The target is a general secretion pathway GspH domain-containing protein from an Acidobacteriota bacterium.

Target sequence: MIAGRRLLRSANLPREIAAQMRYTRQQAMSQRQAFTFQYDNSTKTIRIFDHNNTSCNMTGVEVLSAPGYPNTACTTTVLTMPMATGGGLPASELSYGIPSGISSTTLDDGNTMTALTGSVINITFQPNGTVVDTLGNYAKPAIFLYNNQVPTETAVAISVLGGAGRIKVWRYSASASKYAE

Starting antibody Fv, with each chain numbered sequentially: VH: DVQLQESGPSLVKPSQTLSLTCSVTGDSITNGYWSWIRKFPGNRLEYMGYVSMNGNTAYNPSLKSRISITRDTSKNQYYLDLNSVTTEDTATYYCANYSGSYWGQGTLVTVSA VL: DIVLTQSPATLSVTPGNSVSLSCRASQSISNYLHWYQQKSHESPRLLIKYASTLESGIPSRFSGSGSGTDFTLSINSVETEDFGMYFCQQSYSAPLTFGGGTKLEIK

Predicted structure:
């Protein structure tokens, strides 16, 4: 009963995150401005920022950033969503990272993703829907999450292939020993 | 392979506008970020600004009132205009992609009466 | 603006010896520090990105280290083709800035 409910609540979170990332990308494209998807690991909160503030020393249209680097200066917050309370998952059960016993960040398609680290995780979508690092090269960032009460069964990656802006959800497969779609 | 080449005058008089062209071959300028950088006598480099893949610009605040970077996607070229130049703008001007993987050969522009 | 201070300004070395060049940032820039080489009459050439990642095509005798404010470019067994100017550059915040350079010259 308790394990089954934890699996169910944990299974919905990756889709909620991916939906908010896709929304962020869509807004960047339609408004022709950079938008940032943020996961605040300390508060388990998703935020979306519009880079529209022209009063700073940035133009506010395009902001080059590395995956995982905070780049929210000169922005307007357009969404704040607590994940633990919004999805029914207790914050104490949600962990950021790769559970012990999983040794690879290689996805089933053969890509090795950049595992973002830190207390605040940012992914910034450019007006054309791409994700670039601070040198303007396409990035392949990923967010890794799990429920610490059922870590391997709930281990997920949410990836962005920066050149296309394609967002995918991957779930760890013990039989394949890798994150699979 | 991507190649960049600067062109424009090598001599400009004070108070005039310095205008340079960067011609890009081997990739579309709509696929990246494209920069202007200058090197003063004495080996000091200054990042001037860029034009993005969508045509948006960002400028060094020290040049904000004087600099304009534009592009023509049909010619695969982007441009530098620097207004109201003084002798202190004498430098070798480079075009480069933003990541610094590709640079033009540079063009020396002298500002003198 | 983030100031990058390179030292020494000039470094004389006999080919075959190893050297280290320093770059110090006026604030923490994590690992967003890149190294360029510029030989006489040439354009800058990217050597190292993100403090320690070697650019494709760059010889393995070049390496980079550091994070935060203190960064080092190391050249193991300097070759005659390595003489010239070396610049660090940060991509942590706009505007992008360069260090003042270190001239590597034959002793």
């Amino acid at each position: 009963m308790i394990a089954g409910r934890r699996l169910l609540r944990s299974a919905n979170l990756p889709r909620e995150i991916a939906a908010q990332m896709r929304y962020t990308r869509q807004q960047a494209m339609s408004q022709r401005q950079a938008f940032t998807f943020q996961y605040d690991n300390s508060t388990k909160t998703i935020r979306i920022f519009d880079h529209n503030n022209t009063s700073c020393n940035m133009t506010g249209v395009e902001v080059l950033s590395a995956p995982g680097y905070p780049n929210t200066a000169c922005t307007t917050t357009v969404l704040t969503m607590p994940m633990a309370t919004g999805g029914g998952l207790p914050a104490s059960e949600l962990s950021y990272g790769i559970p012990s016993g999983i040794s690879s960040t290689t996805l089933d398609d053969g890509n090795t993703m950049t595992a973002l680290t830190g207390s605040v995780i940012n992914i910034t979508f450019q007006p054309n829907g791409t994700v670039v690092d601070t040198l303007g090269n396409y990035a392949k960032p990923a967010i890794f999450l799990y429920n610490n009460q059922v870590p391997t069964e709930t281990a997920v990656a949410i990836s962005v292939l920066g050149g296309a802006g394609r967002i995918k959800v991957w779930r760890y497969s013990a039989s394949a020993s890798k994150y699979a779609e | 392979d991507v190649q960049l080449q600067e062109s424009g005058p090598s001599l400009v008089k004070p108070s005039q506008t310095l205008s340079l062209t960067c011609s890009v071959t081997g990739d579309s300028i709509t696929n990246g970020y494209w920069s202007w950088i200058r090197k003063f006598p004495g080996n000091r480099l200054e990042y001037m600004g860029y034009v993005s893949m969508n045509g948006n610009t960002a400028y060094n605040p020290s040049l904000k009132s004087r600099i304009s970077i534009t592009r023509d996607t049909s010619k695969n070229q982007y441009y530098l205009d620097l207004n109201s130049v003084t002798t202190e703008d004498t430098a070798t001007y480079y075009c480069a992609n933003y990541s610094g993987s590709y640079w033009g050969q540079g063009t020396l522009v002298t500002v003198s009466a | 603006d983030i100031v990058l201070t390179q030292s020494p300004a000039t470094l004389s070395v006999t080919p075959g010896n190893s050297v280290s060049l320093s770059c110090r940032a006026s604030q923490s820039i994590s690992n967003y520090l890149h190294w360029y080489q510029q030989k006489s009459h040439e354009s800058p050439r990217l050597l190292i990105k993100y403090a320690s990642t070697l650019e494709s095509g760059i010889p393995s005798r070049f390496s980079g280290s550091g994070s935060g404010t203190d960064f080092t470019l190391s050249i193991n067994s300097v070759e005659t083709e390595d003489f010239g100017m070396y610049f660090c550059q940060q991509s942590y915040s706009a505007p992008l800035t360069f260090g003042g350079g270190t001239k590597l010259e034959i002793k």

Every structure here is computed, and each outcome reflects how a predictive model judges the variant's interface, not a binding measurement.

We begin with heavy Y33F and heavy S99G, and the predicted effect is positive. In CDR-H1, the tyrosine packs against target L64 and hydrogen bonds to Q126. Phenylalanine gives up that bond but touches L64, Q126, V132 and G136, a largely nonpolar patch that plausibly suits a plain ring. In CDR-H3, glycine keeps the backbone hydrogen bond to target L135, which needs no side chain. Heavy N31 and M53 also gain contacts along target Q126 to N128. We cannot divide the credit, and both changes enter the baseline.

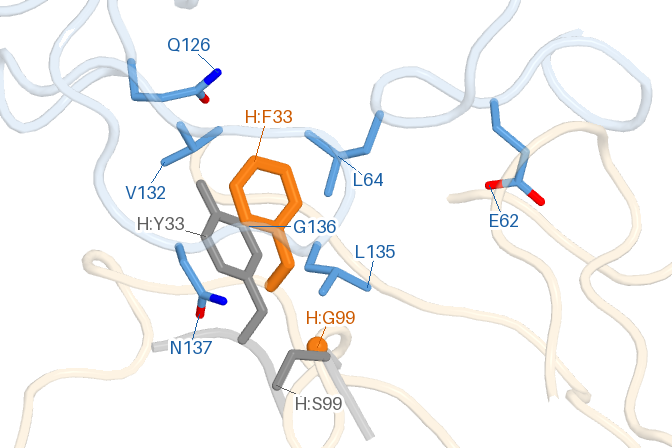
Heavy Y33F and S99G near target L64, Q126, V132 and L135, with old side chains gray, new ones orange and target residues blue. In every panel, a dashed line is a polar contact in that particular model; a bond that most other predictions lack is treated as absent in the text.

Next come heavy N54Y and light Y50I. Their predicted effect is strongly negative, and the model cannot place the antibody with confidence. In the baseline, heavy N54 in CDR-H2 hydrogen bonds to target Q33 and touches P127. Light Y50 in CDR-L2 hydrogen bonds to target D133, T134 and L135, while packing on D133 and L135. Isoleucine cannot form those bonds, a likely cost, though the bulkier heavy 54 may contribute.

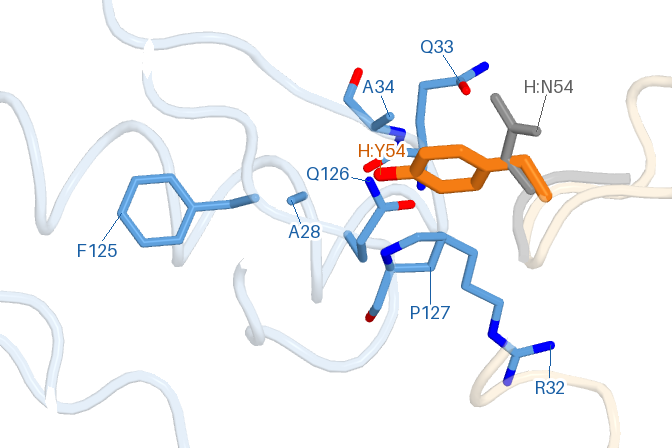
Heavy N54Y, overlaid on the baseline pose, near target R32, Q33 and P127.

Heavy S52D with heavy M53R also has a large negative predicted effect. No reliable pose emerges. Heavy S52 has no consistent contact to lose, but M53 lies against target Q126, P127 and N128. Arginine may fit poorly where an uncharged chain was packing, although this variant alone cannot separate the two new charges.

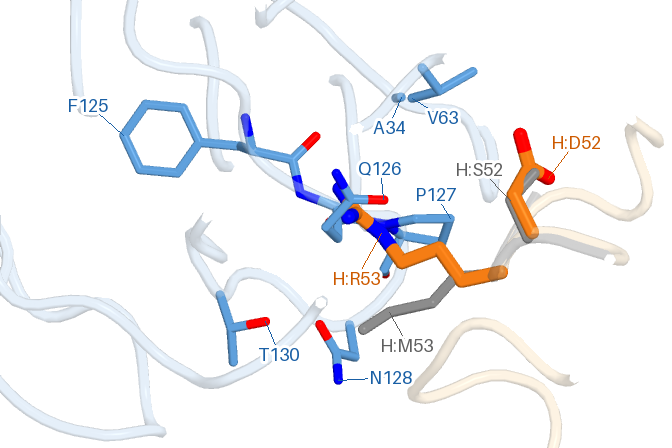
Heavy S52D and M53R, overlaid on the baseline pose, near target Q126, P127 and N128.

For light K49R and light Y92V, the predicted effect is negative. The framework lysine rests on target L135, which arginine only grazes. In CDR-L3, the tyrosine packs on target A66 and P67 and shares a backbone hydrogen bond with A66; the smaller valine keeps only faint contact. Light Y32 picks up P67, but light Y50 loses its bond to the L135 backbone. Looser packing at both sites could explain the decline.

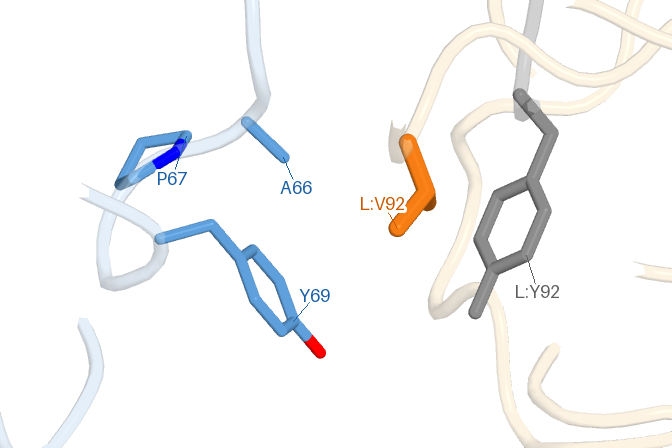
Light Y92V beside target A66, P67 and Y69.

Now take heavy N54G and heavy N56H, whose predicted effect is about neutral. Glycine loses the hydrogen bond to target Q33 and just brushes P127, while histidine, like the asparagine before it, hardly reaches the target. The pose shifts, and light Y32 and Y92 stop packing on target A66. The contacts do not explain why these losses cost so little. We keep the baseline.

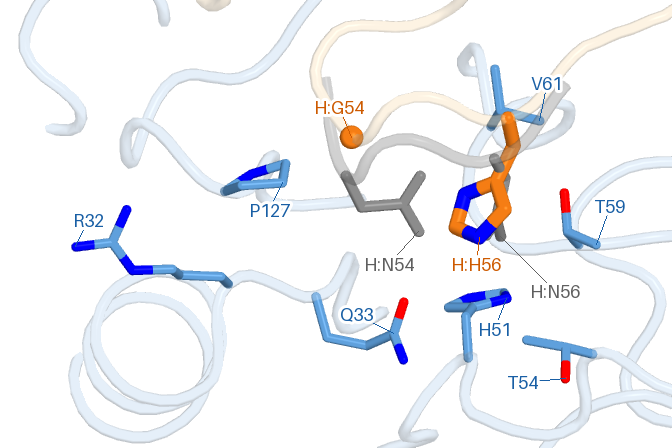
Heavy N54G and N56H near target Q33, T54 and P127.

With heavy F33L and heavy Y98R, the predicted effect is sharply negative. Leucine touches target V61 and G136 but loses the ring's contacts with L64, Q126 and V132. In CDR-H3, arginine retains target L135 and adds a hydrogen bond to the T134 backbone, but gives up L64. Light Y92 also slips off target A66. Apparently the new bond cannot make up for removing both rings.

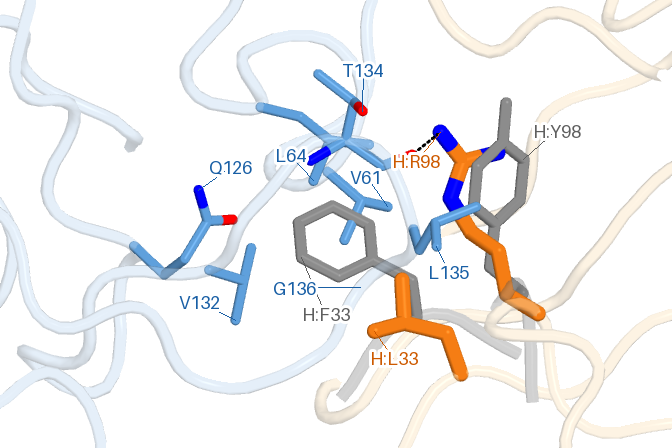
Heavy F33L and Y98R among target V61, L64, T134 and L135.

Pairing heavy Y98R with heavy M53F gives a strongly negative predicted effect too. Arginine makes the same trade as before. The rigid phenylalanine touches target Q126 and N128 but misses P127, and heavy N31 and F33 lose their contacts with N128 and Q126, respectively. The shared arginine is a natural suspect, perhaps because it puts charge beside a leucine, but it never appears alone.

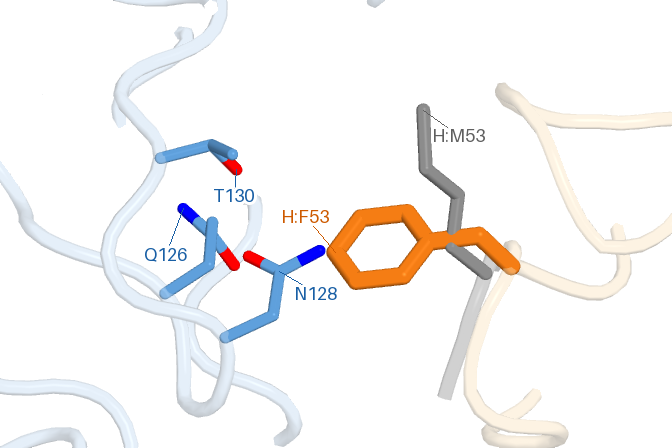
Heavy M53F near target Q126, N128 and T130, with the baseline binder overlaid on the new pose.

We turn to heavy S52D and light A94M. Here the predicted effect is positive. Neither new side chain touches the target consistently, and the old CDR-L3 alanine only skims target S65, so any benefit seems indirect. Heavy N54 switches its hydrogen bond from target Q33 to the R32 backbone, heavy Y98 gains G136, and heavy S101 bonds to N137, while light Y50 loses its L135 backbone bond. Both changes join the baseline. Since the aspartate is tolerated here, heavy M53R looks the likelier cause of the earlier setback.

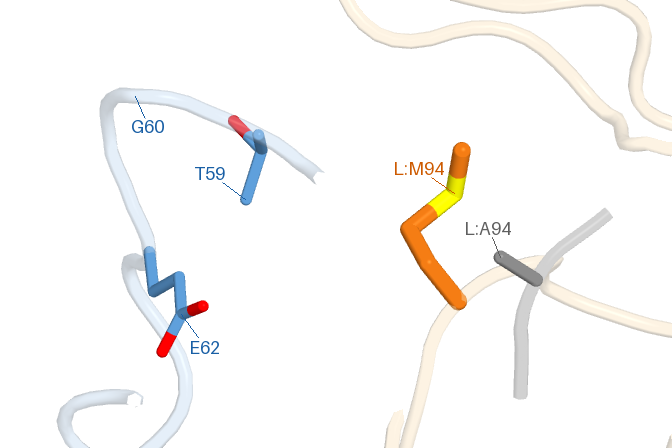
Light A94M with target T59, G60 and E62.

Heavy D52A and heavy S101Y together have a negative predicted effect. Heavy 52 still makes no lasting contact. In CDR-H3, tyrosine keeps a hydrogen bond to target N137 and adds packing on L135 and N137. Heavy N54 regains target Q33 and light Y50 regains its L135 backbone bond, though heavy Y98 loses G136. These contacts do not readily explain the result: a better-connected interface need not be favored.

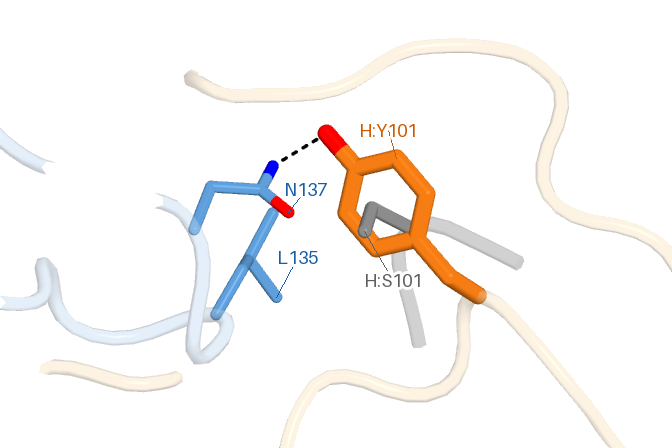
Heavy S101Y beside target L135 and N137.

When we combine heavy G99R with light Y50G, the predicted effect is heavily negative. The model finds no dependable arrangement. Heavy G99 bonds backbone to backbone with target L135, where arginine may have little room, and glycine at light 50 removes the ring and hydroxyl that engage target D133 to L135. Both changes act on the same loop.

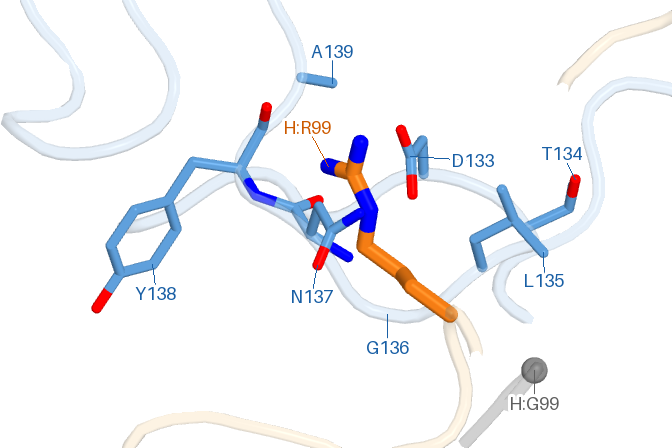
Heavy G99R, overlaid on the baseline pose, beside the target loop from D133 to A139.

Light Y32W with light S93N brings a large negative predicted effect and an uncertain pose. In CDR-L1, Y32 hydrogen bonds to target T117 and packs on T134, whereas S93 in CDR-L3 has no regular contact. Tryptophan is larger and lacks the hydroxyl, which may disturb that fit, though the asparagine could also matter.

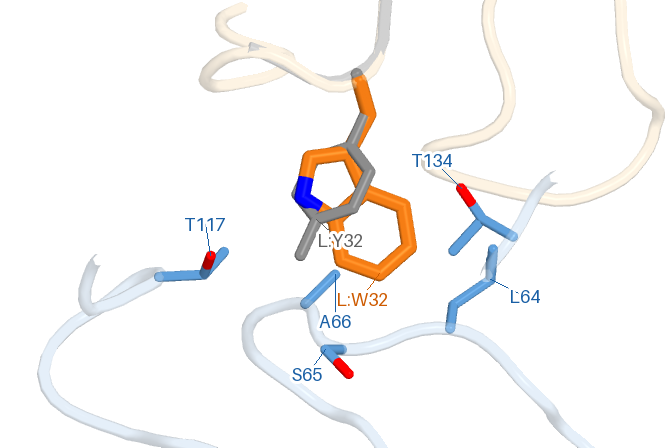
Light Y32W, overlaid on the baseline pose, near target A66, T117 and T134.

The predicted effect of heavy D52G and heavy G99I is strongly negative. Again there is no trustworthy pose. A branched side chain at heavy 99 could crowd the backbone's approach to target L135. Heavy D52 has no steady target partner, but glycine there might loosen CDR-H2.

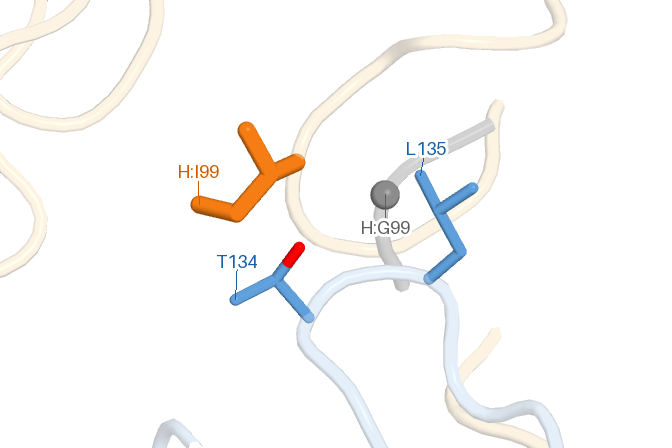
Heavy G99I beside target T134 and L135.

For light Y50E and light S93T, we see a markedly negative predicted effect. The binding position becomes uncertain. Threonine is a mild replacement at a site without steady contact. Glutamate, however, removes the ring from target L135 and would bring negative charge near D133, making it the more plausible cause.

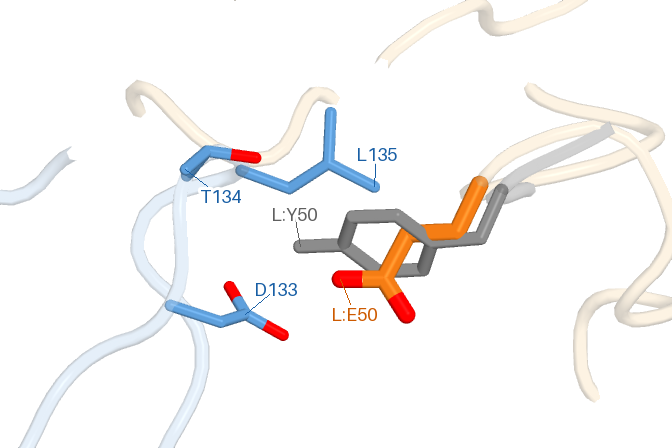
Light Y50E, overlaid on the baseline pose, near target D133, T134 and L135.

Heavy Y98F and heavy G99M carry a steeply negative predicted effect, with no convincing pose. Phenylalanine preserves the ring that packs on target T134, L135 and G136, dropping only the hydroxyl. Methionine adds bulk where glycine bonds to the L135 backbone. Crowding at heavy 99 would fit the arginine and isoleucine results, although a role for the hydroxyl remains possible.

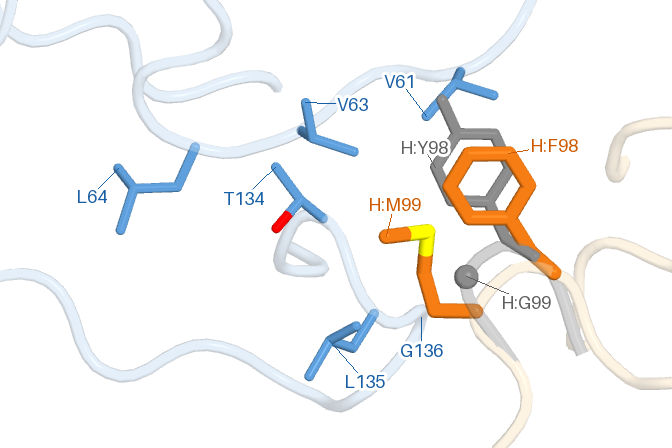
Heavy Y98F and G99M near target L64, T134, L135 and G136.

With heavy S101T and light Y50P, the predicted effect is severely negative. The antibody has no well-defined placement. Threonine could in principle keep serine's hydrogen bond to target N137. Proline cannot reproduce the tyrosine's bonds to target D133 and T134, and it may also distort CDR-L2.

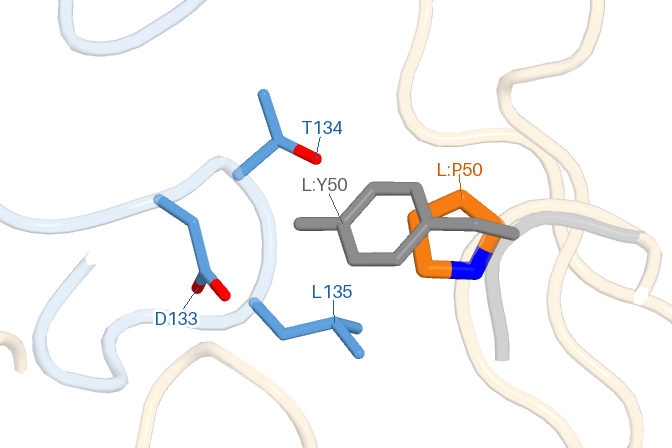
Light Y50P, overlaid on the baseline pose, near target D133, T134 and L135.

Consider heavy Y50W and light S93Y: the predicted effect is strongly negative, and the pose is unresolved. This tyrosine, in CDR-H2, hydrogen bonds to the backbone of target V61. Tryptophan may be unable to keep that geometry, while light 93 acquires a large ring where serine made no stable contact. Either could be responsible.

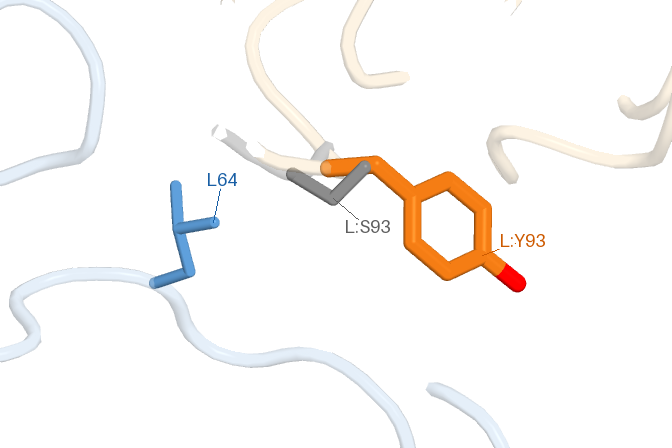
Light S93Y, overlaid on the baseline pose, with target L64.

The best design overall carries heavy Y33F, S52D and S99G with light A94M. Its predicted interface is confident, and the combined predicted effect relative to the start is strongly positive.

Final sequence: VH: DVQLQESGPSLVKPSQTLSLTCSVTGDSITNGFWSWIRKFPGNRLEYMGYVDMNGNTAYNPSLKSRISITRDTSKNQYYLDLNSVTTEDTATYYCANYGGSYWGQGTLVTVSA VL: DIVLTQSPATLSVTPGNSVSLSCRASQSISNYLHWYQQKSHESPRLLIKYASTLESGIPSRFSGSGSGTDFTLSINSVETEDFGMYFCQQSYSMPLTFGGGTKLEIK

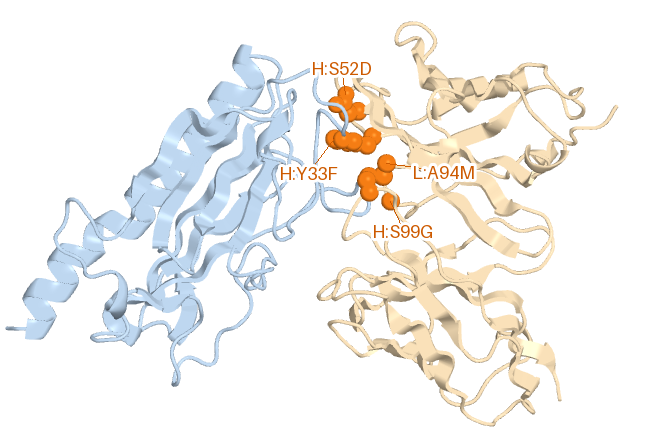
The whole final complex, with the target pale blue, the binder pale orange and side chains that differ from the start as orange spheres.

So what does this target want? The predictions favor a binder that surrounds the target loop from D133 to N137. Light Y50 supplies a ring and hydrogen bonds, heavy Y98 supplies aromatic packing, and heavy G99 offers a close backbone approach to L135. Light H34 also packs on L135, light S91 bonds to T134, and the small polar heavy N97 and S101 bond to N137.

Around that center, they favor phenylalanine at heavy 33 against target V63 and Q126, flexible methionine at heavy 53 along Q126 to N128, and asparagine at heavy 31 bonding to N128. Tyrosines serve at heavy 50 for the target V61 backbone, light 32 for T117 and T134, and light 92 for A66 and P67. Heavy D52 and light M94 are favored as a pair, without a clear direct role.

The predictions argue against replacing light Y50, putting bulk at heavy 99, placing arginine at heavy 53 or 98, or exchanging the hydrogen-bonding tyrosines for tryptophan. Because every variant carries paired changes, these preferences remain inferences, best supported where different replacements at one position point the same way.